Scientist: A tyrosine set between two leucines stands out on one helix of our target, a transposase IS116/IS110/IS902 C-terminal domain-containing protein from Nostoc piscinale. The binder is a 71-residue minibinder with two helices joined by a loop.

The target sequence: MFEILQLPQFTPYRQVMSKFGIGSSPQALLISQIYPVTKFESLGRFKRRLGMAQDESSSGDKETMNTGSGSKLCRSQLYLWILDIIAPEHARPKNEFGQKLGEFYDQRKAQFQDNPELWKKKAVARLQAEALRELKRSLALSEFAVNG

The starting binder: MSKEWLKLLYEFVKKLFKAAKALFKQYQKNFKKIGDKEDRPEAYKIAKKIFKIAEKEFKKVKKKYKKEMKQ

Computed backbone of the complex, before any changes:
Amino acid sequence: MFEILQLPQFTPYRQVMSKFGIGSSPQALLISQIYPVTKFESLGRFKRRLGMAQDESSSGDKETMNTGSGSKLCRSQLYLWILDIIAPEHARPKNEFGQKLGEFYDQRKAQFQDNPELWKKKAVARLQAEALRELKRSLALSEFAVNG
Amino acid sequence: MSKEWLKLLYEFVKKLFKAAKALFKQYQKNFKKIGDKEDRPEAYKIAKKIFKIAEKEFKKVKKKYKKEMKQ
């Protein structure tokens, strides 16, 4: 159990991520990299923080576990989450997020059925991007409702 | 970086490493049955990657922590 996640300011983040089927360890990692979500001016910056774009070469040890290692861990955890939670139909969260992301995954799988090597790399990357768009939106709405 | 923050970072990274290690051991000992059969070799590779990155980060932070705390 990550005790720092028990602070009240992280409750909305844990609740949203749980609806996505993201486990407690990847939740802790993601929250450490993106809190507060309102600091990200664009989806692109949010995605970059989570490893979906090329990082700057230089990084220091600052206030968080950060830089290249944080981004690589986030990307890898999100990839594993897709393979374990979204790709298998039976493991999908039984809610609007599981349905939407599951349909997106199934559509991409059918689109690339004749190219198995290309399928995994492209479909997973596209699903990661879509998942991060929905995650950022949901966290921003949740944080606004609490503060607002 | 304050010593208080470095201690919190150390404990956080230590817990991430322990969780990554436990996850990778699950893939090593007991083939996971959550994912589709075709995806399990890739999931194993990713779990191993997570473990290796978390291990490297933990070692780096641990070295800094011990250095700063010894004064």

Colleague: That tyrosine is Y79, and binder helix 2 lies against it and nearby L80, while helix 1 reaches the target's N-terminal stretch. All structures and binding effects here are computed, not observed. Each variant is compared with the template, the best design so far.

Scientist: Suppose we introduce E38M in the binder's loop. What happens to binding?

Colleague: Predicted binding decreases sharply. E38 forms a salt bridge with target K109, which uncharged methionine cannot make. The variant has no reliable pose, so blaming that lost pairing is an inference.

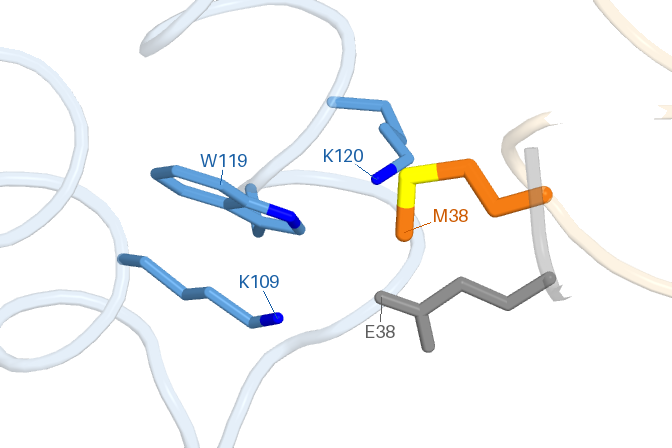
E38M laid onto the template's pose near target K109, W119 and K120, with the old side chain gray, the new one orange and target residues blue. Dashes in these pictures mark polar contacts in a single prediction; some don't hold up in repeat predictions, and the text doesn't count them.

Scientist: Would you expect I50V, in helix 2, to destabilise the complex?

Colleague: Yes, it is likely destabilised a great deal. I50 rests against target S76, Q77 and L80. Valine is one carbon shorter and may fill that space poorly in this template, though the model cannot place the variant with confidence.

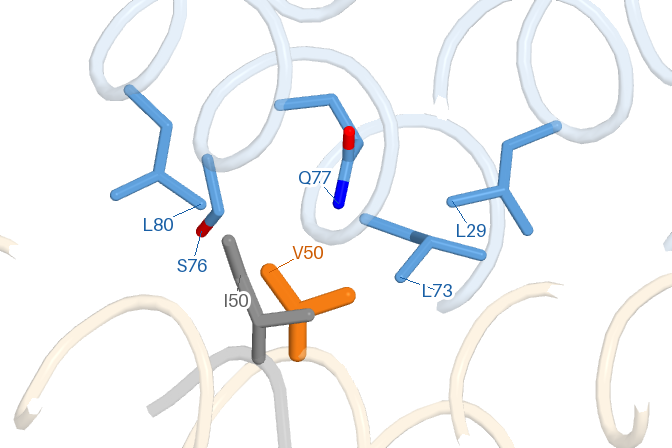
I50V with target L29, L73, S76, Q77 and L80.

Scientist: Predict the effect of E38Q on complex formation.

Colleague: It is predicted to be strongly disfavoured, with no dependable pose. Glutamine keeps glutamate's shape but not its charge. Together with the methionine result, that suggests the attraction to target K109 matters in the starting arrangement.

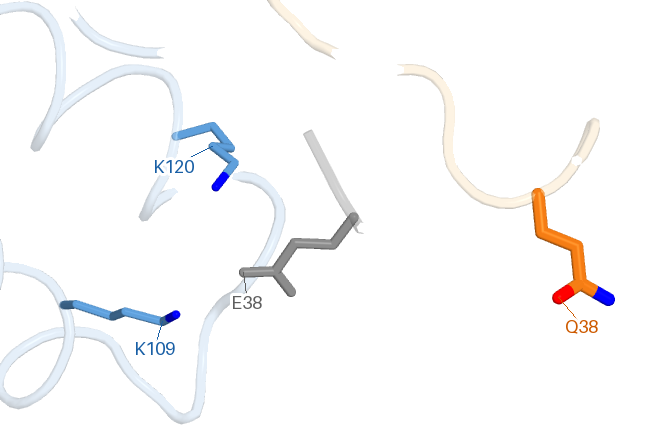
E38Q laid onto the template's pose near target K109 and K120.

Scientist: Assume A43Q, near the start of helix 2. Is binding predicted to drop?

Colleague: No, it's predicted to rise. Alanine only grazes target L80, L83 and D84. Glutamine reaches far enough to pack against both leucines and hydrogen bond to D84 and the backbone of L83. A carbon stem with a neutral polar tip seems to suit this border between greasy and charged surface. This variant becomes the template.

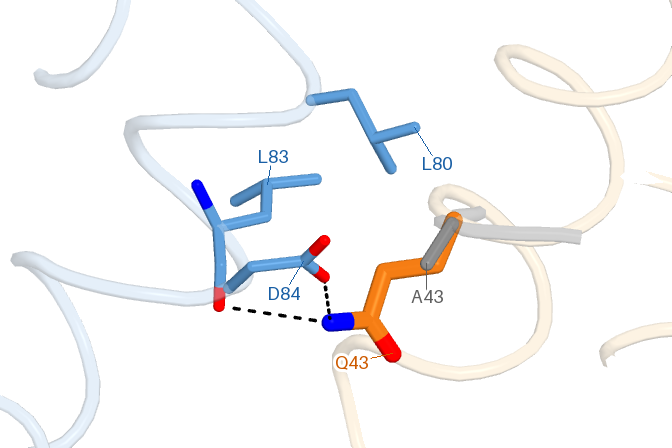
A43Q with target L80, L83 and D84.

Scientist: Is the binder worse after Q43E?

Colleague: Yes, it is predicted to bind far worse, and its position on the target becomes uncertain. Glutamate lacks the amide hydrogens that glutamine can donate to target D84 and the L83 backbone. Its negative charge probably repels D84 too. We keep Q43.

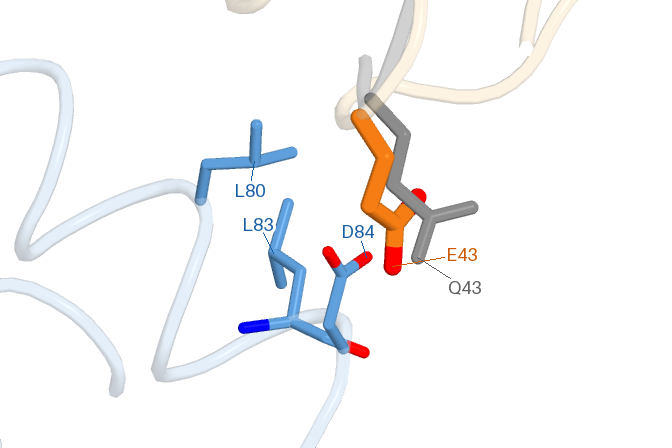
Q43E laid onto the template's pose near target L80, L83 and D84.

Scientist: What happens to binding with I50V now that Q43 is present?

Colleague: Predicted binding again falls steeply, and no trustworthy pose emerges. Isoleucine still sits on target S76, Q77 and L80, and this arrangement apparently still depends on its extra reach.

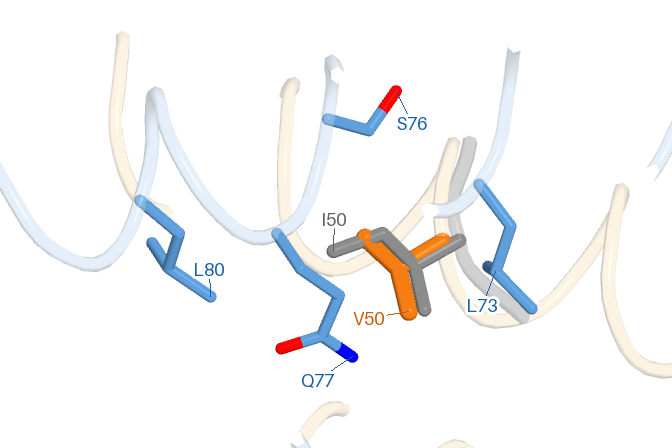
I50V with target L73, S76, Q77 and L80.

Scientist: Would L23F in helix 1, together with I46V in helix 2, destabilise the complex?

Colleague: Yes, it is likely much less stable. Both original residues touch target L80, and I46 also meets S76 and Y79. Phenylalanine might crowd that patch, or valine might leave a gap. With paired substitutions and no firm pose, I can't say which.

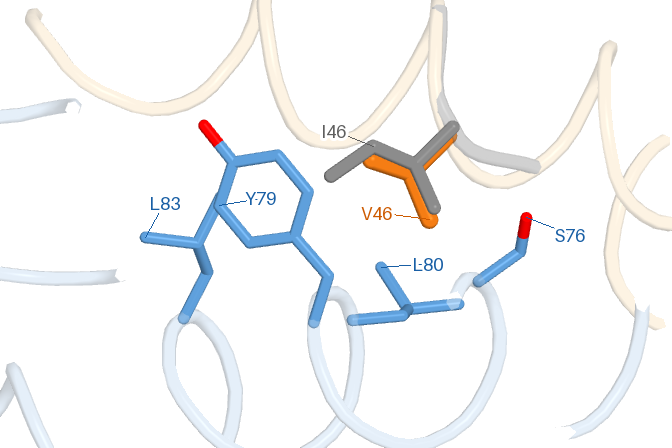
I46V laid onto the template's pose near target S76, Y79, L80 and L83.

Scientist: How do F12L in helix 1 and D36S in the loop affect complex formation?

Colleague: It is predicted to be heavily disfavoured. F12 covers target F2, A28 and S32, whereas leucine keeps only F2. D36 just brushes target A87, P88 and K109, and serine makes no lasting contact. Thinner packing at position 12 could matter in this pose, as could the loop's lost charge.

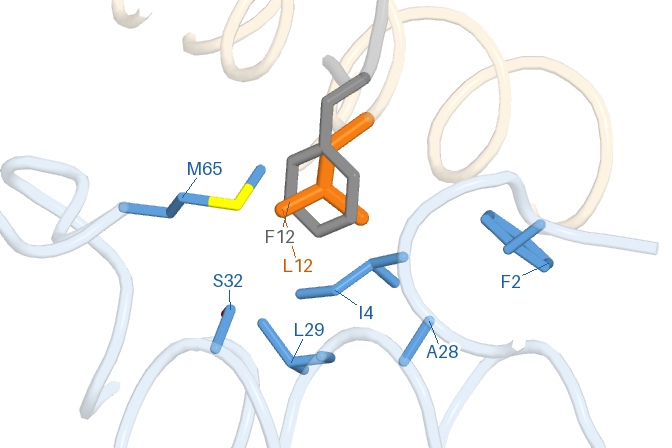
F12L with target F2, I4, A28, L29, S32 and M65.

Scientist: Assume D39E in the loop, plus I50M. Does predicted binding drop?

Colleague: Yes, a long way. D39 touches target L83 and forms a salt bridge with K120, and glutamate would carry that charge farther out. Methionine puts a flexible chain where branched I50 meets target S76, Q77 and L80. Either could spoil the fit, but the pose is too uncertain to tell.

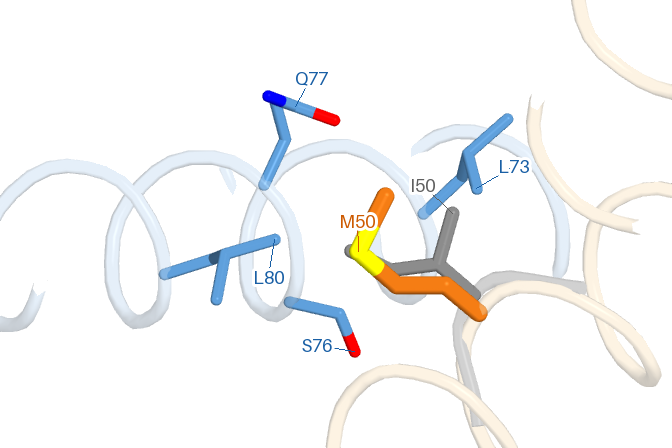
I50M with target L73, S76, Q77 and L80.

Scientist: Is the binder worse with F12W and I46R?

Colleague: Yes, much worse in the prediction, with no convincing placement. Tryptophan adds bulk where F12 meets target F2, A28 and S32. Arginine brings a charge to where I46 meets target S76, Y79 and L80, a largely hydrophobic spot. Both are plausible causes.

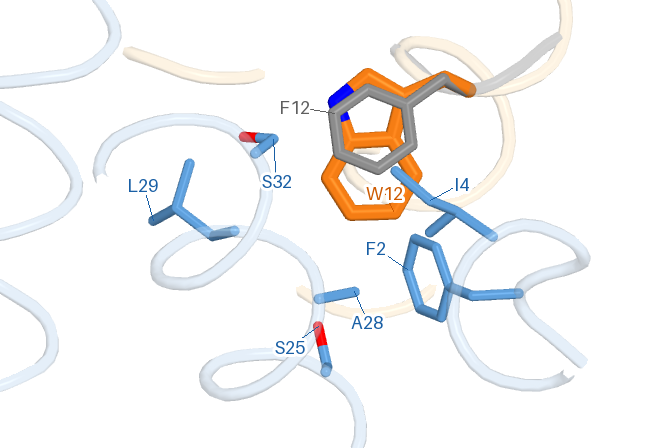
F12W laid onto the template's pose near target F2, I4, S25, A28, L29 and S32.

Scientist: Take L16H in helix 1 with I53L in helix 2. What happens to binding?

Colleague: Predicted binding increases. L16 lies against target F2 and L29. Histidine keeps L29, gives up F2, reaches L73 and hydrogen bonds to Q77, so its ring serves for both packing and polar contact. L53 touches target K72 and L73, just as isoleucine does.

The whole binder also shifts. Its W5 settles against target F10, S32 and Y35. Meanwhile binder F12 leaves target F2, binder K15 loses its hydrogen bond to the backbone of target M1, and binder L23 leaves target L80. Histidine shows the clearer change in contacts, but neither substitution is tested alone. Both enter the template.

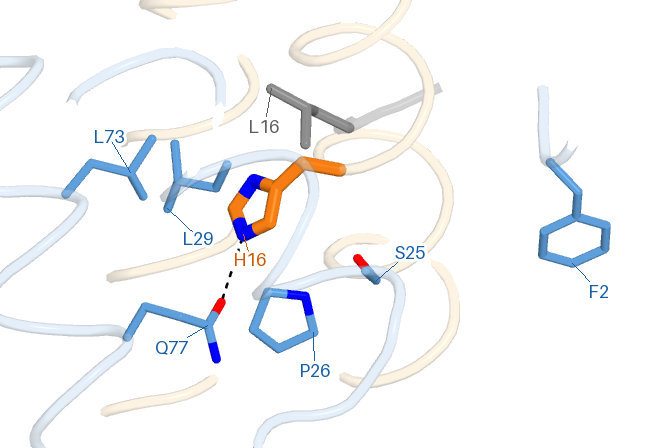
L16H with target F2, S25, P26, L29, L73 and Q77.

Scientist: Would you expect A54Y and E57D, both in helix 2, to destabilise the complex?

Colleague: Yes, it is likely destabilised severely. Tyrosine touches target L73, as the much smaller alanine already does. Aspartate keeps E57's hydrogen bond to target S69 but no longer reaches L73. The pose moves, so binder H16 picks up target F2 and S25, while binder W5 loses target F10, S32 and Y35. That distant loss may explain the drop, whichever substitution causes it.

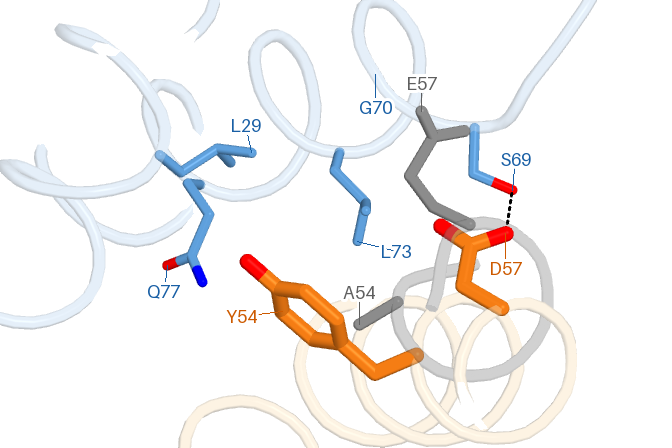
E57D and A54Y with target L29, S69, G70, L73 and Q77.

Scientist: Predict the effect of L9M in helix 1 and E42P at the start of helix 2.

Colleague: Complex formation is predicted to be about unchanged, so the template stays. Leucine and methionine both only skim target S32. Proline gives up E42's hydrogen bond to target Y79 and its packing on Y79 and L83. Those contacts may contribute little, and proline is often tolerated in a helix's first turn.

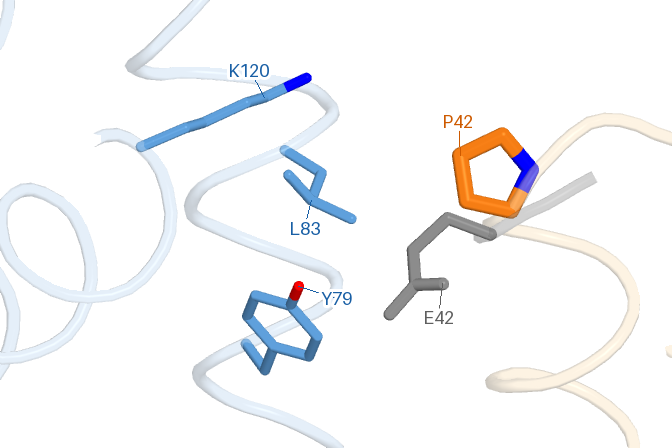
E42P with target Y79, L83 and K120.

Scientist: Assume F12W on its own. Is binding predicted to drop?

Colleague: Yes, substantially. F12 now nestles among target I4, L5, F10, A28, I31 and S32, and tryptophan loses L5 and A28. Its binder neighbours suffer too: W5 comes off target S32, L8 off F10, and K15 off A28. Binder Y27 and I34 gain contacts with target D84, but these don't compensate. The larger ring probably fits this pocket poorly.

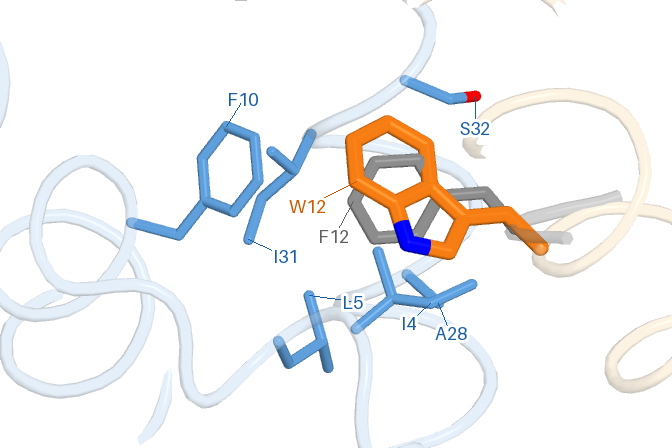
F12W with target I4, L5, F10, A28, I31 and S32.

Scientist: Is the binder worse with F12L and I50V together?

Colleague: No, it is predicted to bind better, and both are carried forward. L12 retains target I4, F10, A28, I31 and S32, losing only L5. V50 stays on target S76 and Q77 but lets go of L80. Binder L9 and K15 gain target S32 and S24 respectively, while binder W5 loses S32 and binder L8 loses F10.

These contacts don't obviously explain the gain, and both substitutions appear in much poorer variants of earlier templates. Perhaps the shifted pose suits smaller side chains, or perhaps the two work only as a pair.

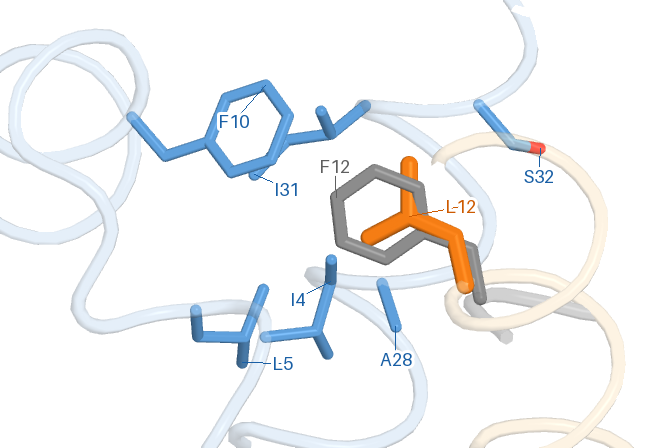
F12L with target I4, L5, F10, A28, I31 and S32.

Scientist: What happens to binding with K64E, far along helix 2?

Colleague: Predicted binding stays about level. Neither lysine nor glutamate makes a steady contact with the target, which is probably why reversing the charge matters so little. The template keeps K64.

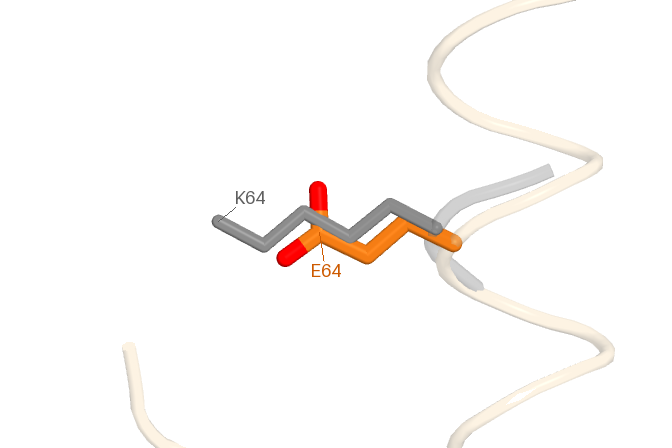
K64E, with no target residue close enough to be drawn.

Scientist: Which design comes out best overall?

Colleague: The one carrying F12L, L16H, A43Q, I50V and I53L. It is predicted to bind far better than the start, and its modelled interface is confident.

Its sequence: MSKEWLKLLYELVKKHFKAAKALFKQYQKNFKKIGDKEDRPEQYKIAKKVFKLAEKEFKKVKKKYKKEMKQ

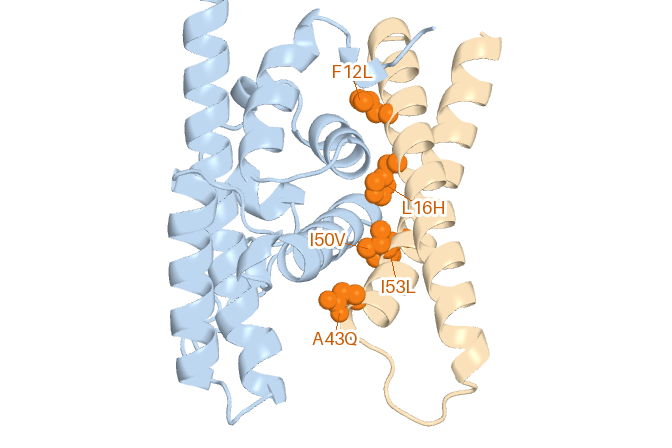
The whole final complex, with the target pale blue, the binder pale orange and side chains that differ from the start as orange spheres.

Scientist: So what does this target want from a binder?

Colleague: On helix 1, the predictions favour an aromatic W5 against target F10 and Y35, and a medium-sized hydrophobic residue at 12, in the pocket around target I4, F10, A28 and I31. Position 16 suits a ring with a polar edge, able to cover target L29 and L73 and hydrogen bond to Q77. Binder K15 adds a salt bridge to target E3.

On helix 2, they favour neutral glutamine at 43, which in the final model packs on target L80 and L83 without its earlier hydrogen bonds. Aliphatic side chains at 46, 50 and 53 follow the target helix from L80 back to K72. Small A54 and long E57 meet target L73, with E57 also hydrogen bonding to target S69 and the G70 backbone. Positions 9, 42 and 64 look more forgiving.

The predictions argue against tryptophan at 12 and a negative charge at 43. They also disfavour neutralising E38 in the starting design, although its salt bridge is absent from the final interface. Arginine at 46 and tyrosine at 54 are suspect, but only from paired substitutions. Judge smaller side chains at 12 and 50 in context, because their predicted effect changes with the rest of the binder.